Fitting a nanobody to a BsuPI domain

A protein surface built largely from strands poses a mixed chemical problem: greasy side chains lie beside polar and charged ones, and backbone groups may need hydrogen-bond partners. The target here is the intracellular proteinase inhibitor BsuPI domain-containing protein from a Thermoplasmata archaeon, and the binder is a nanobody.

Target sequence: MKIISVGEKDMVWHFGERVTLNVTVKSSTLLDNVTITIAGLKNKLNQMKLYKSTVIELAKGTDIISFSYSVPTCSPCNRLDPGVYYVNATISRNGEVLAEGSGTVKLVK

Starting nanobody: QVQLQESGGGLVQAGGSLRLSCAASGNSFSDMTFGWYRQAPGKEREFVAAIFTSGSTLYADSVKGRFTISRDNAKNTVYLQMNSLKPEDTAVYYCASASRLYWGQGTQVTVSS

Structure prediction before any mutation:
């Protein structure tokens, strides 16, 4: 079990934009009851502005899991400056972490 | 809400070609990633190919160079062009959105030797 990618190469998101984040995974077998969690866009107050999870069945071989997300506006309450941020993905099952991966996204106005 | 309907399956001799279509009804087609999966009798469902909203594609190793996934956003349709077919490609082929929120009913592809 491994994460092939979190997002796409050179990913750019605009504040206030609705985006889709694709997590590409590889499994040697079909596996049910898998939790995939994404977290990122950590602001200077250590708040994760992106946090989503889903429970899914993974197909054998490659699988793609999509998360829809509305990027926050660049306002004082979000403390989210333009720049490059990590987005991390975790695959878990029955409380056990099976794989982790990360990607980056550039936030722009 | 999106509904998916596959078509274009059938019986073909080894070395032949088929083109599968996946028609989507509903909205937001252009914002979605789609994939093709297949399941042969007695086997687990497996990934075949995917096409992202950007147009980028991804293929299983077993089909690289033989299959081509494409999309037509004006027609809300995803295609799978299958060339140089082998008996091991025999399966029910399913179209699905990413995360498999929406599935088609499947279309049978049978490749005879």
């Amino acid at each position: 079990m491994k994460i092939i990618s979190v997002g796409e190469k050179d990913m750019v998101w605009h504040f206030g934009e609705r985006v889709t984040l694709n997590v590409t995974v590889k499994s040697s077998t079909l596996l049910d009851n898998v939790t995939i969690t994404i977290a990122g866009l950590k602001n200077k107050l250590n708040q994760m502005k992106l946090y989503k999870s889903t429970v899914i069945e993974l197909a054998k071989g490659t699988d793609i899991i999509s998360f829809s997300y509305s990027v926050p506006t660049c306002s004082p309450c979000n403390r989210l400056d333009p720049g490059v941020y990590y987005v991390n993905a975790t695959i878990s099952r029955n409380g056990e972490v099976l794989a982790e991966g990360s990607g980056t996204v550039k936030l722009v106005k | 809400q999106v509904q998916l309907q596959e078509s274009g399956g059938g019986l073909v001799q080894a070395g032949g070609s088929l083109r599968l279509s996946c028609a989507a009804s509903g909205n937001s087609f252009s914002d979605m990633t789609f994939g093709w999966y297949r399941q042969a009798p007695g086997k687990e469902r497996e990934f075949v190919a995917a096409i992202f909203t950007s147009g980028s594609t991804l293929y299983a190793d077993s089909v690289k160079g033989r299959f081509t996934i494409s999309r037509d956003n004006a027609k809300n349709t995803v295609y799978l062009q299958m060339n140089s077919l082998k008996p091991e490609d025999t399966a029910v082929y399913y179209c699905a959105s990413a995360s498999r929120l929406y599935w088609g009913q499947g279309t049978q592809v049978t490749v005879s030797s």

All structures and binding effects below are estimated from models, and none has been tested experimentally. Numbering runs sequentially along each chain rather than following an antibody scheme.

At the start, the binder's framework meets a target loop, with R45 pairing with target E57. Binder F52 in CDR2 and A98 in CDR3 rest on target I64, while binder R100 forms a salt bridge with target D63. Each step makes substitutions in the baseline, the best binder so far.

1. Will the target be bound less tightly after L58->F and A98->M? Prediction: no, much more tightly. In CDR2, L58 only grazes the target, whereas F58 packs against target T24 and I64. M98 keeps the contact with target I64 and adds a backbone hydrogen bond to target S66. Fuller nonpolar packing may help, though contacts also shift elsewhere and neither substitution is tested alone. Both enter the baseline.

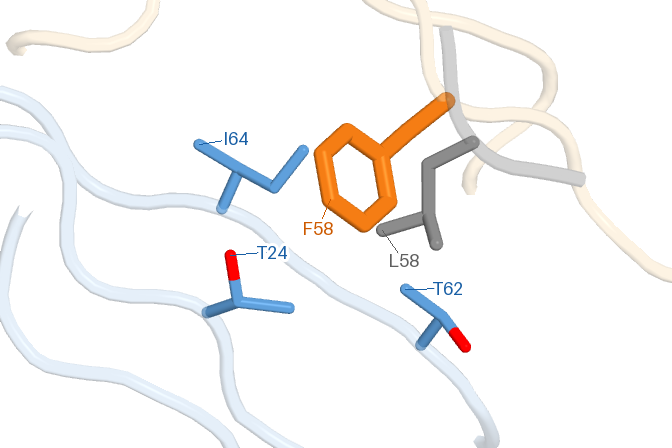
L58->F beside target T24, T62 and I64, with the old side chain gray, the new one orange and target residues blue. Each close-up shows one of several predicted models, with close polar atoms joined by dashes; the text goes by what most predictions agree on, which may be fewer bonds.

2. Following T33->V, F52->P and S99->I, how does the binder compare with the baseline? Prediction: it binds far worse. No reliable binding arrangement emerges. In the baseline, T33 in CDR1 hydrogen-bonds to target N22, and F52 covers target E8, N22 and I64. Proline plausibly cannot replace that broad ring and may distort the backbone.

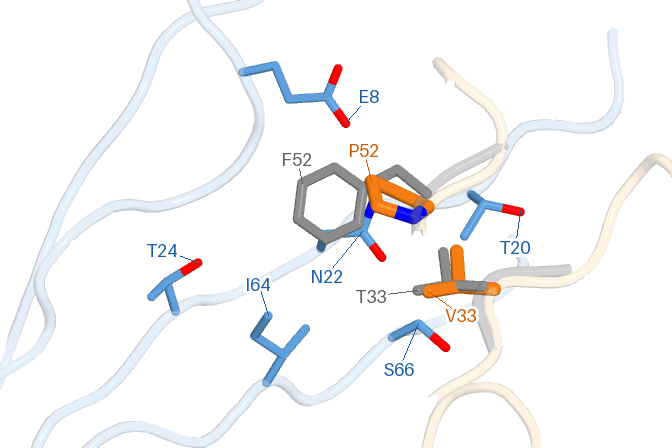
F52->P and T33->V, laid onto the earlier pose, near target E8, T20, N22 and I64.

3. Are T33->Y, F52->R and M98->I a help, a hindrance or neither? Prediction: a major hindrance. The model cannot place this variant with confidence. Arginine puts charge where F52 lies against nonpolar target I64, and tyrosine may crowd target N22, but these are inferences.

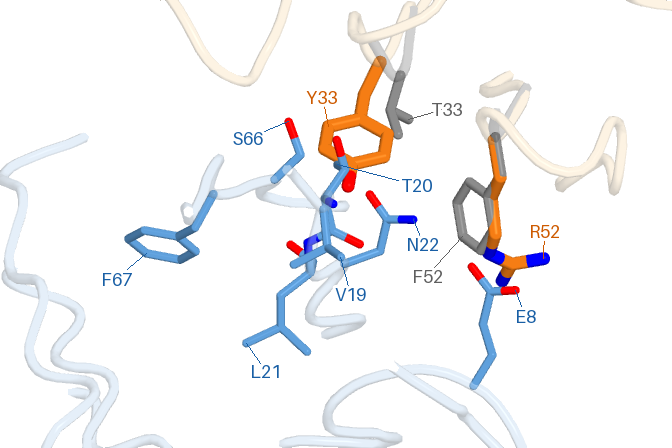
F52->R and T33->Y, laid onto the earlier pose, near target E8, T20, N22 and S66.

4. Is the effect of D31->V, F52->L and S99->G on affinity enhancing, neutral or detrimental? Prediction: strongly detrimental. The pose is again uncertain. Baseline D31 in CDR1 and S99 make hydrogen bonds involving backbone with target T20 and S66, respectively. Glycine may loosen CDR3, and leucine offers less surface than the F52 ring.

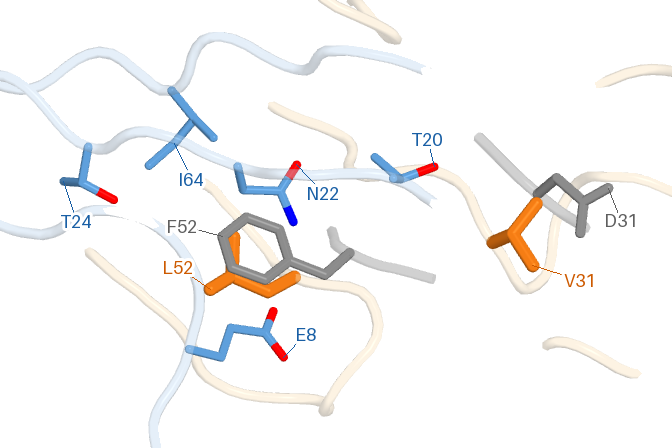
F52->L and D31->V near target E8, T20, N22 and I64.

5. Could T33->I, S54->H and S99->K give a tighter hold? Prediction: no, a much looser one. Although F52 stays, no convincing complex forms. S54 in CDR2 only brushes target E8, so the loss of the T33 hydroxyl or the bulk of K99 near target S66 may matter, but the causes cannot be separated.

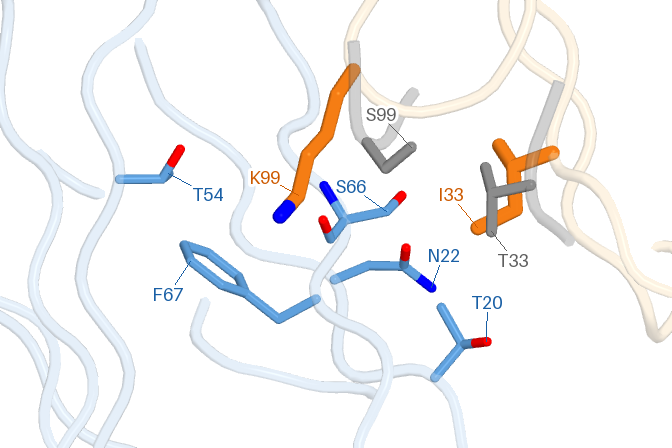
S99->K and T33->I near target T20, N22 and S66.

6. What affinity change is expected from T33->V, S99->D and R100->K? Prediction: an increase. V33 trades the hydrogen bond to target N22 for packing on target T20 and S66. D99 preserves the bond to target S66. K100 keeps the salt bridge with target D63 and the contact with target I56, loses the bond to target E57's backbone and adds packing on target I65. The extra packing may outweigh the lost bonds. All three join the baseline.

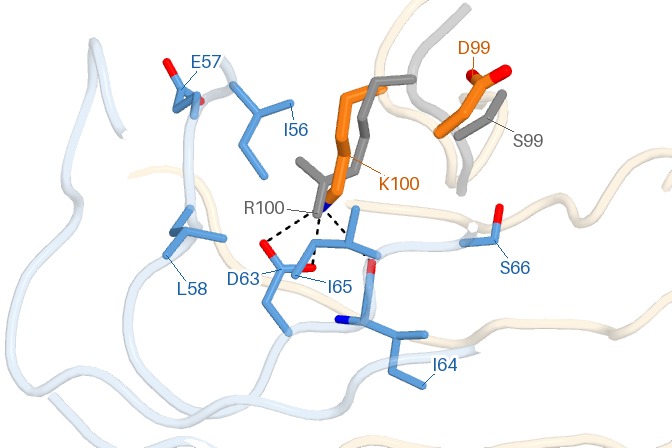
R100->K and S99->D near target I56, D63, I65 and S66.

7. Will binding be weaker after M98->L, D99->S and K100->R? Prediction: yes, much weaker. L98 reproduces the contacts of methionine, but S99 hardly reaches target S66. R100 regains the bond to target E57's backbone while giving up target I65. Reversing these parts of step 6 may be the cost.

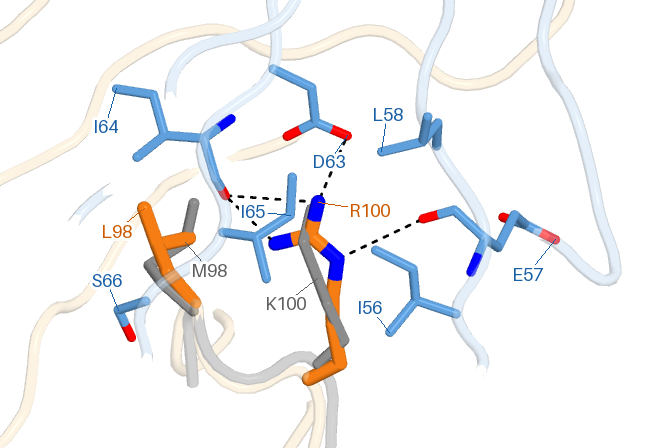
K100->R and M98->L near target I56, E57, D63, I64 and I65.

8. With F52->I, F58->L and D99->S, how does binding compare with the baseline? Prediction: it is far worse. I52 loses target I64 and only skims target E8 and N22, and framework F47 also leaves target I64. L58 and S99 retain their predecessors' contacts, which points toward the missing ring at 52 without proving it responsible.

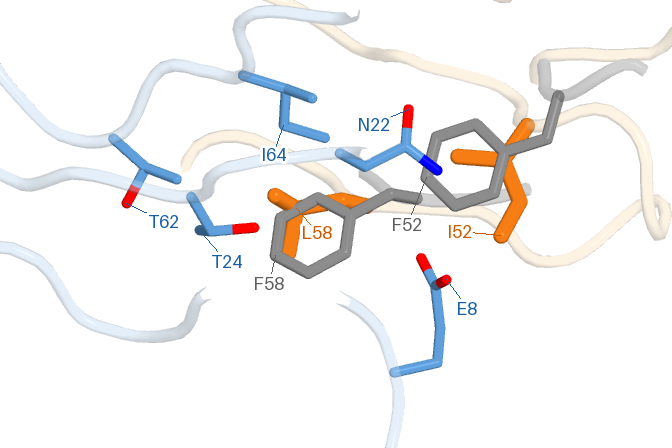
F58->L and F52->I near target N22, T62 and I64.

9. What is the verdict on T53->S and K100->N: help, hindrance or neither? Prediction: a large hindrance. No dependable pose results. T53 in CDR2 has only a glancing contact with target T20. Asparagine, short and polar, is probably a poor stand-in for lysine's packing against target I56 and I65, and it carries no charge to pair with target D63.

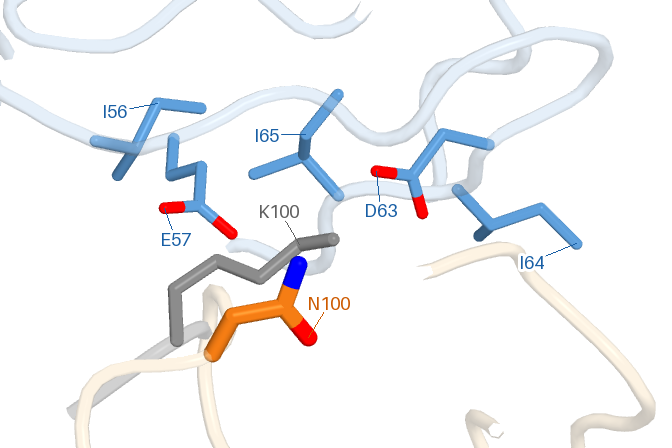
K100->N, laid onto the earlier pose, near target I56, D63 and I65.

10. How should F58->L, M98->L and D99->S be classified for affinity? Prediction: strongly detrimental. L58 keeps target I64 but loses target T62, and L98 matches the old contacts. S99 drops the bond to target S66, and K100 its bond to target I64's backbone. D99->S also appears in steps 7 and 8, suggesting that aspartate helps in this baseline.

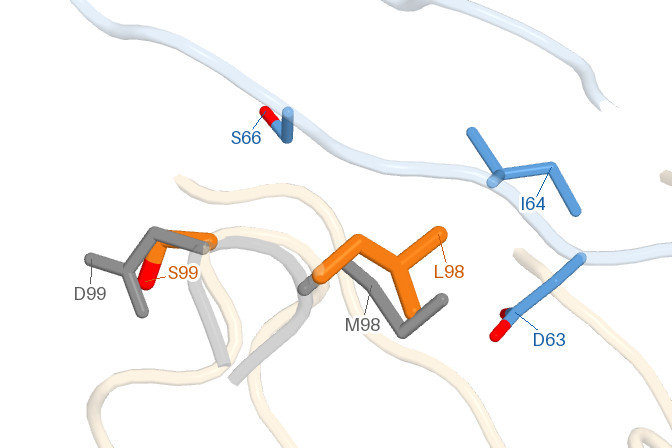
M98->L and D99->S near target D63, I64 and S66.

11. Could D31->E, M98->K and K100->R tighten the hold? Prediction: no, they loosen it greatly. The variant has no trustworthy placement. D31 has little contact to lose, while K98 would bring a charge to the spot where methionine packs on target I64, a likely mismatch.

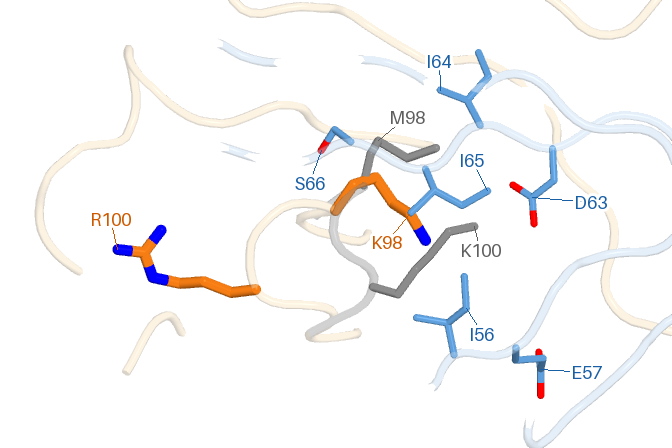
K100->R and M98->K, laid onto the earlier pose, near target I56, D63, I64 and S66.

12. What happens to affinity with D31->S, V33->K and M98->Y? Prediction: a large decrease. The binding arrangement is unresolved. Lysine may be too long and polar for the place of V33 against target T20 and S66, and tyrosine may be too bulky beside target I64.

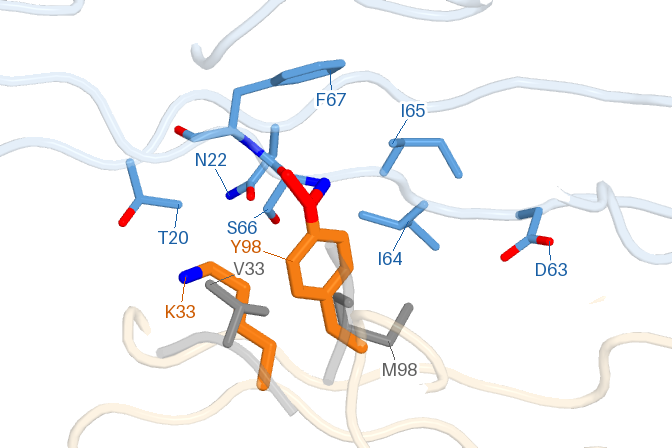
M98->Y and V33->K near target T20, I64 and S66.

13. Will the target be held less tightly after A50->P, F52->L and F58->I? Prediction: yes, far less tightly. P50 in CDR2 packs on target I64, which alanine only grazes. However, L52 leaves that residue and slackens on target N22, while I58 loses target T62 and scarcely meets I64. The new contact apparently cannot make up for both rings.

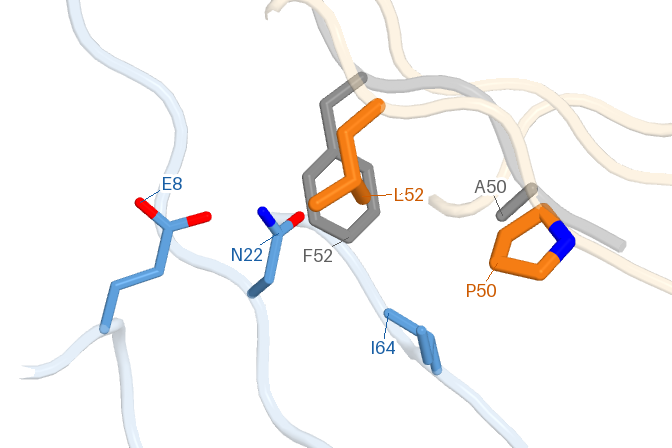
F52->L and A50->P near target E8, N22 and I64.

14. Following D31->M, F52->L and D99->G, how does the binder compare? Prediction: it binds far worse. The model settles on no firm pose. As in step 4, leucine replaces the ring over target N22 and I64, and glycine may make the backbone near target S66 too flexible.

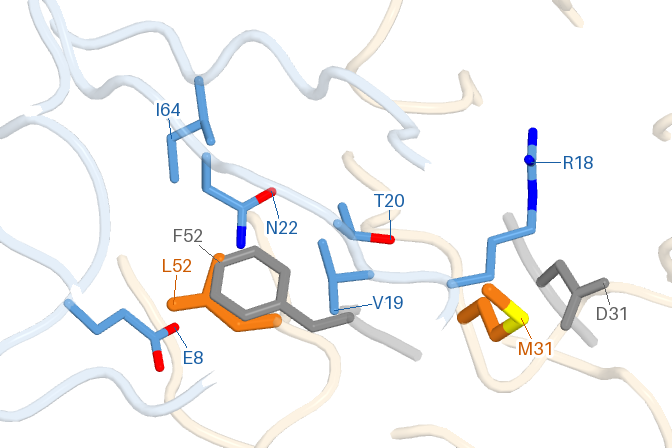
F52->L and D31->M near target T20, N22 and I64.

15. Do V33->R, T53->Y and D99->H help, hinder or do neither? Prediction: they hinder greatly. No credible pose is found. Each side chain grows, so crowding near target T20 and S66 is a possible cause.

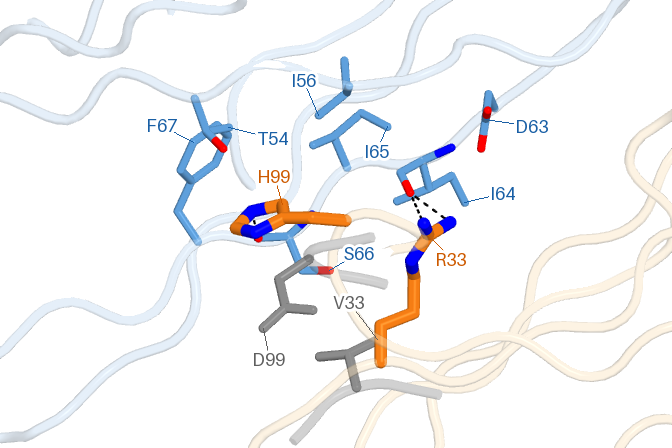
V33->R and D99->H near target I64, I65 and S66.

16. Are D31->E, F58->L and M98->A enhancing, neutral or detrimental? Prediction: about neutral. E31 remains peripheral and L58 still packs on target T62 and I64. A98 loses I64 but keeps the backbone bond to target S66. Binder V33 and D99 lose contacts, perhaps offset by framework gains at target T29 and K60. The step 1 side chains thus seem dispensable here, but the baseline stays unchanged.

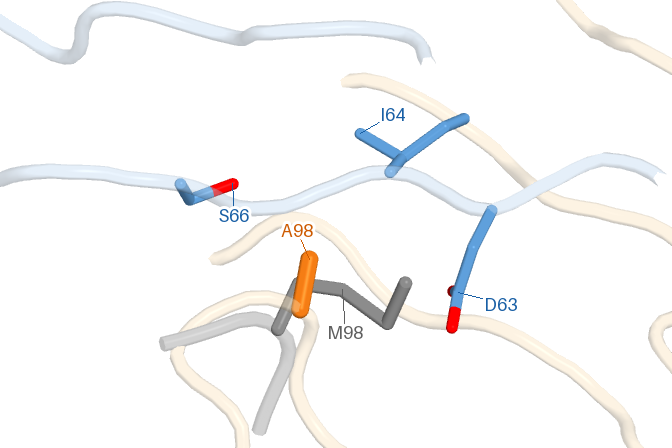
M98->A near target D63, I64 and S66.

17. Could D31->E, K100->H and L101->K give a tighter hold? Prediction: yes, a tighter hold. H100 keeps the packing on target I56 and I65 and the bond to target I64's backbone, but lacks the salt bridge with target D63. E31 only brushes target R18 and T20, position 101 in CDR3 has no lasting contact before or after, and D99 loses its bond to target S66. The contacts do not explain the gain. All three enter the baseline.

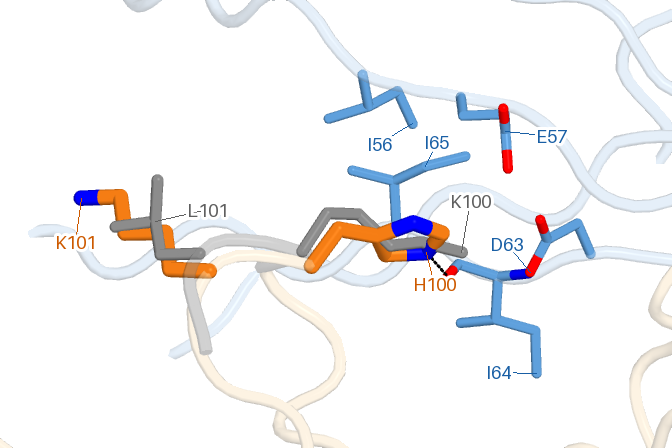
K100->H and L101->K near target I56, D63, I64 and I65.

18. What affinity change is expected from V33->Q and T53->Y? Prediction: a large decrease. Q33 exchanges packing on target T20 and S66 for hydrogen bonds to target N22 and S66, and H100 gains bonds too. Y53 finds no steady partner, and F52 loses target E8. The added hydrogen bonds may not repay the cost of shedding water and losing packing.

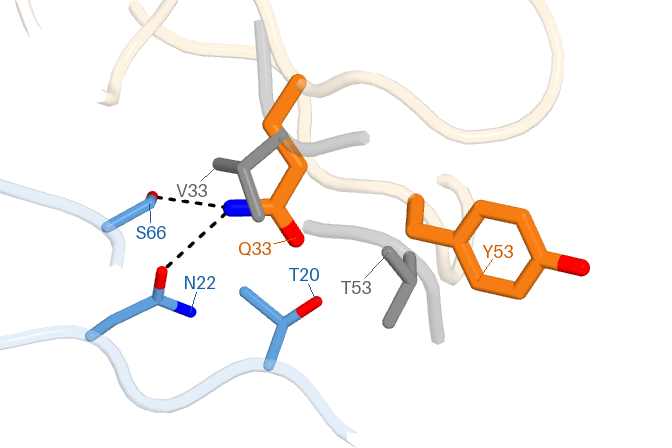
V33->Q and T53->Y near target T20, N22 and S66.

The best design is that of step 17, predicted to bind far better than the start, with a confidently modelled interface. It carries D31->E, T33->V, L58->F, A98->M, S99->D, R100->H and L101->K.

Final nanobody: QVQLQESGGGLVQAGGSLRLSCAASGNSFSEMVFGWYRQAPGKEREFVAAIFTSGSTFYADSVKGRFTISRDNAKNTVYLQMNSLKPEDTAVYYCASMDHKYWGQGTQVTVSS

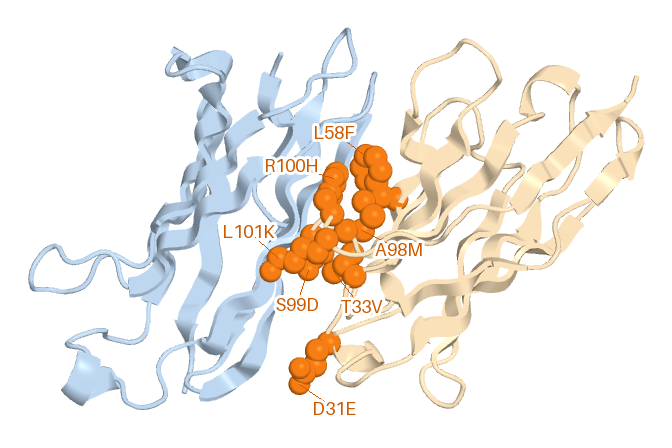
The whole final complex, with the target pale blue, the binder pale orange and side chains that differ from the start as orange spheres.

The predictions favor nonpolar cover around target I64, supplied by binder F47, F52, F58 and M98, with framework Y37 and R45 making polar links to target D63 and E57. Every variant lacking F52 fares much worse, whereas leucine at 58 and alanine at 98 are tolerated in one combination. The models also favor compact valine at 33, aspartate at 99, and histidine or lysine at 100, packing on target I56 and I65. A salt bridge there appears optional. They disfavor combinations that replace T53, put long or bulky residues at 33, or place lysine or tyrosine at 98. Since every step combines substitutions, these preferences remain inferences.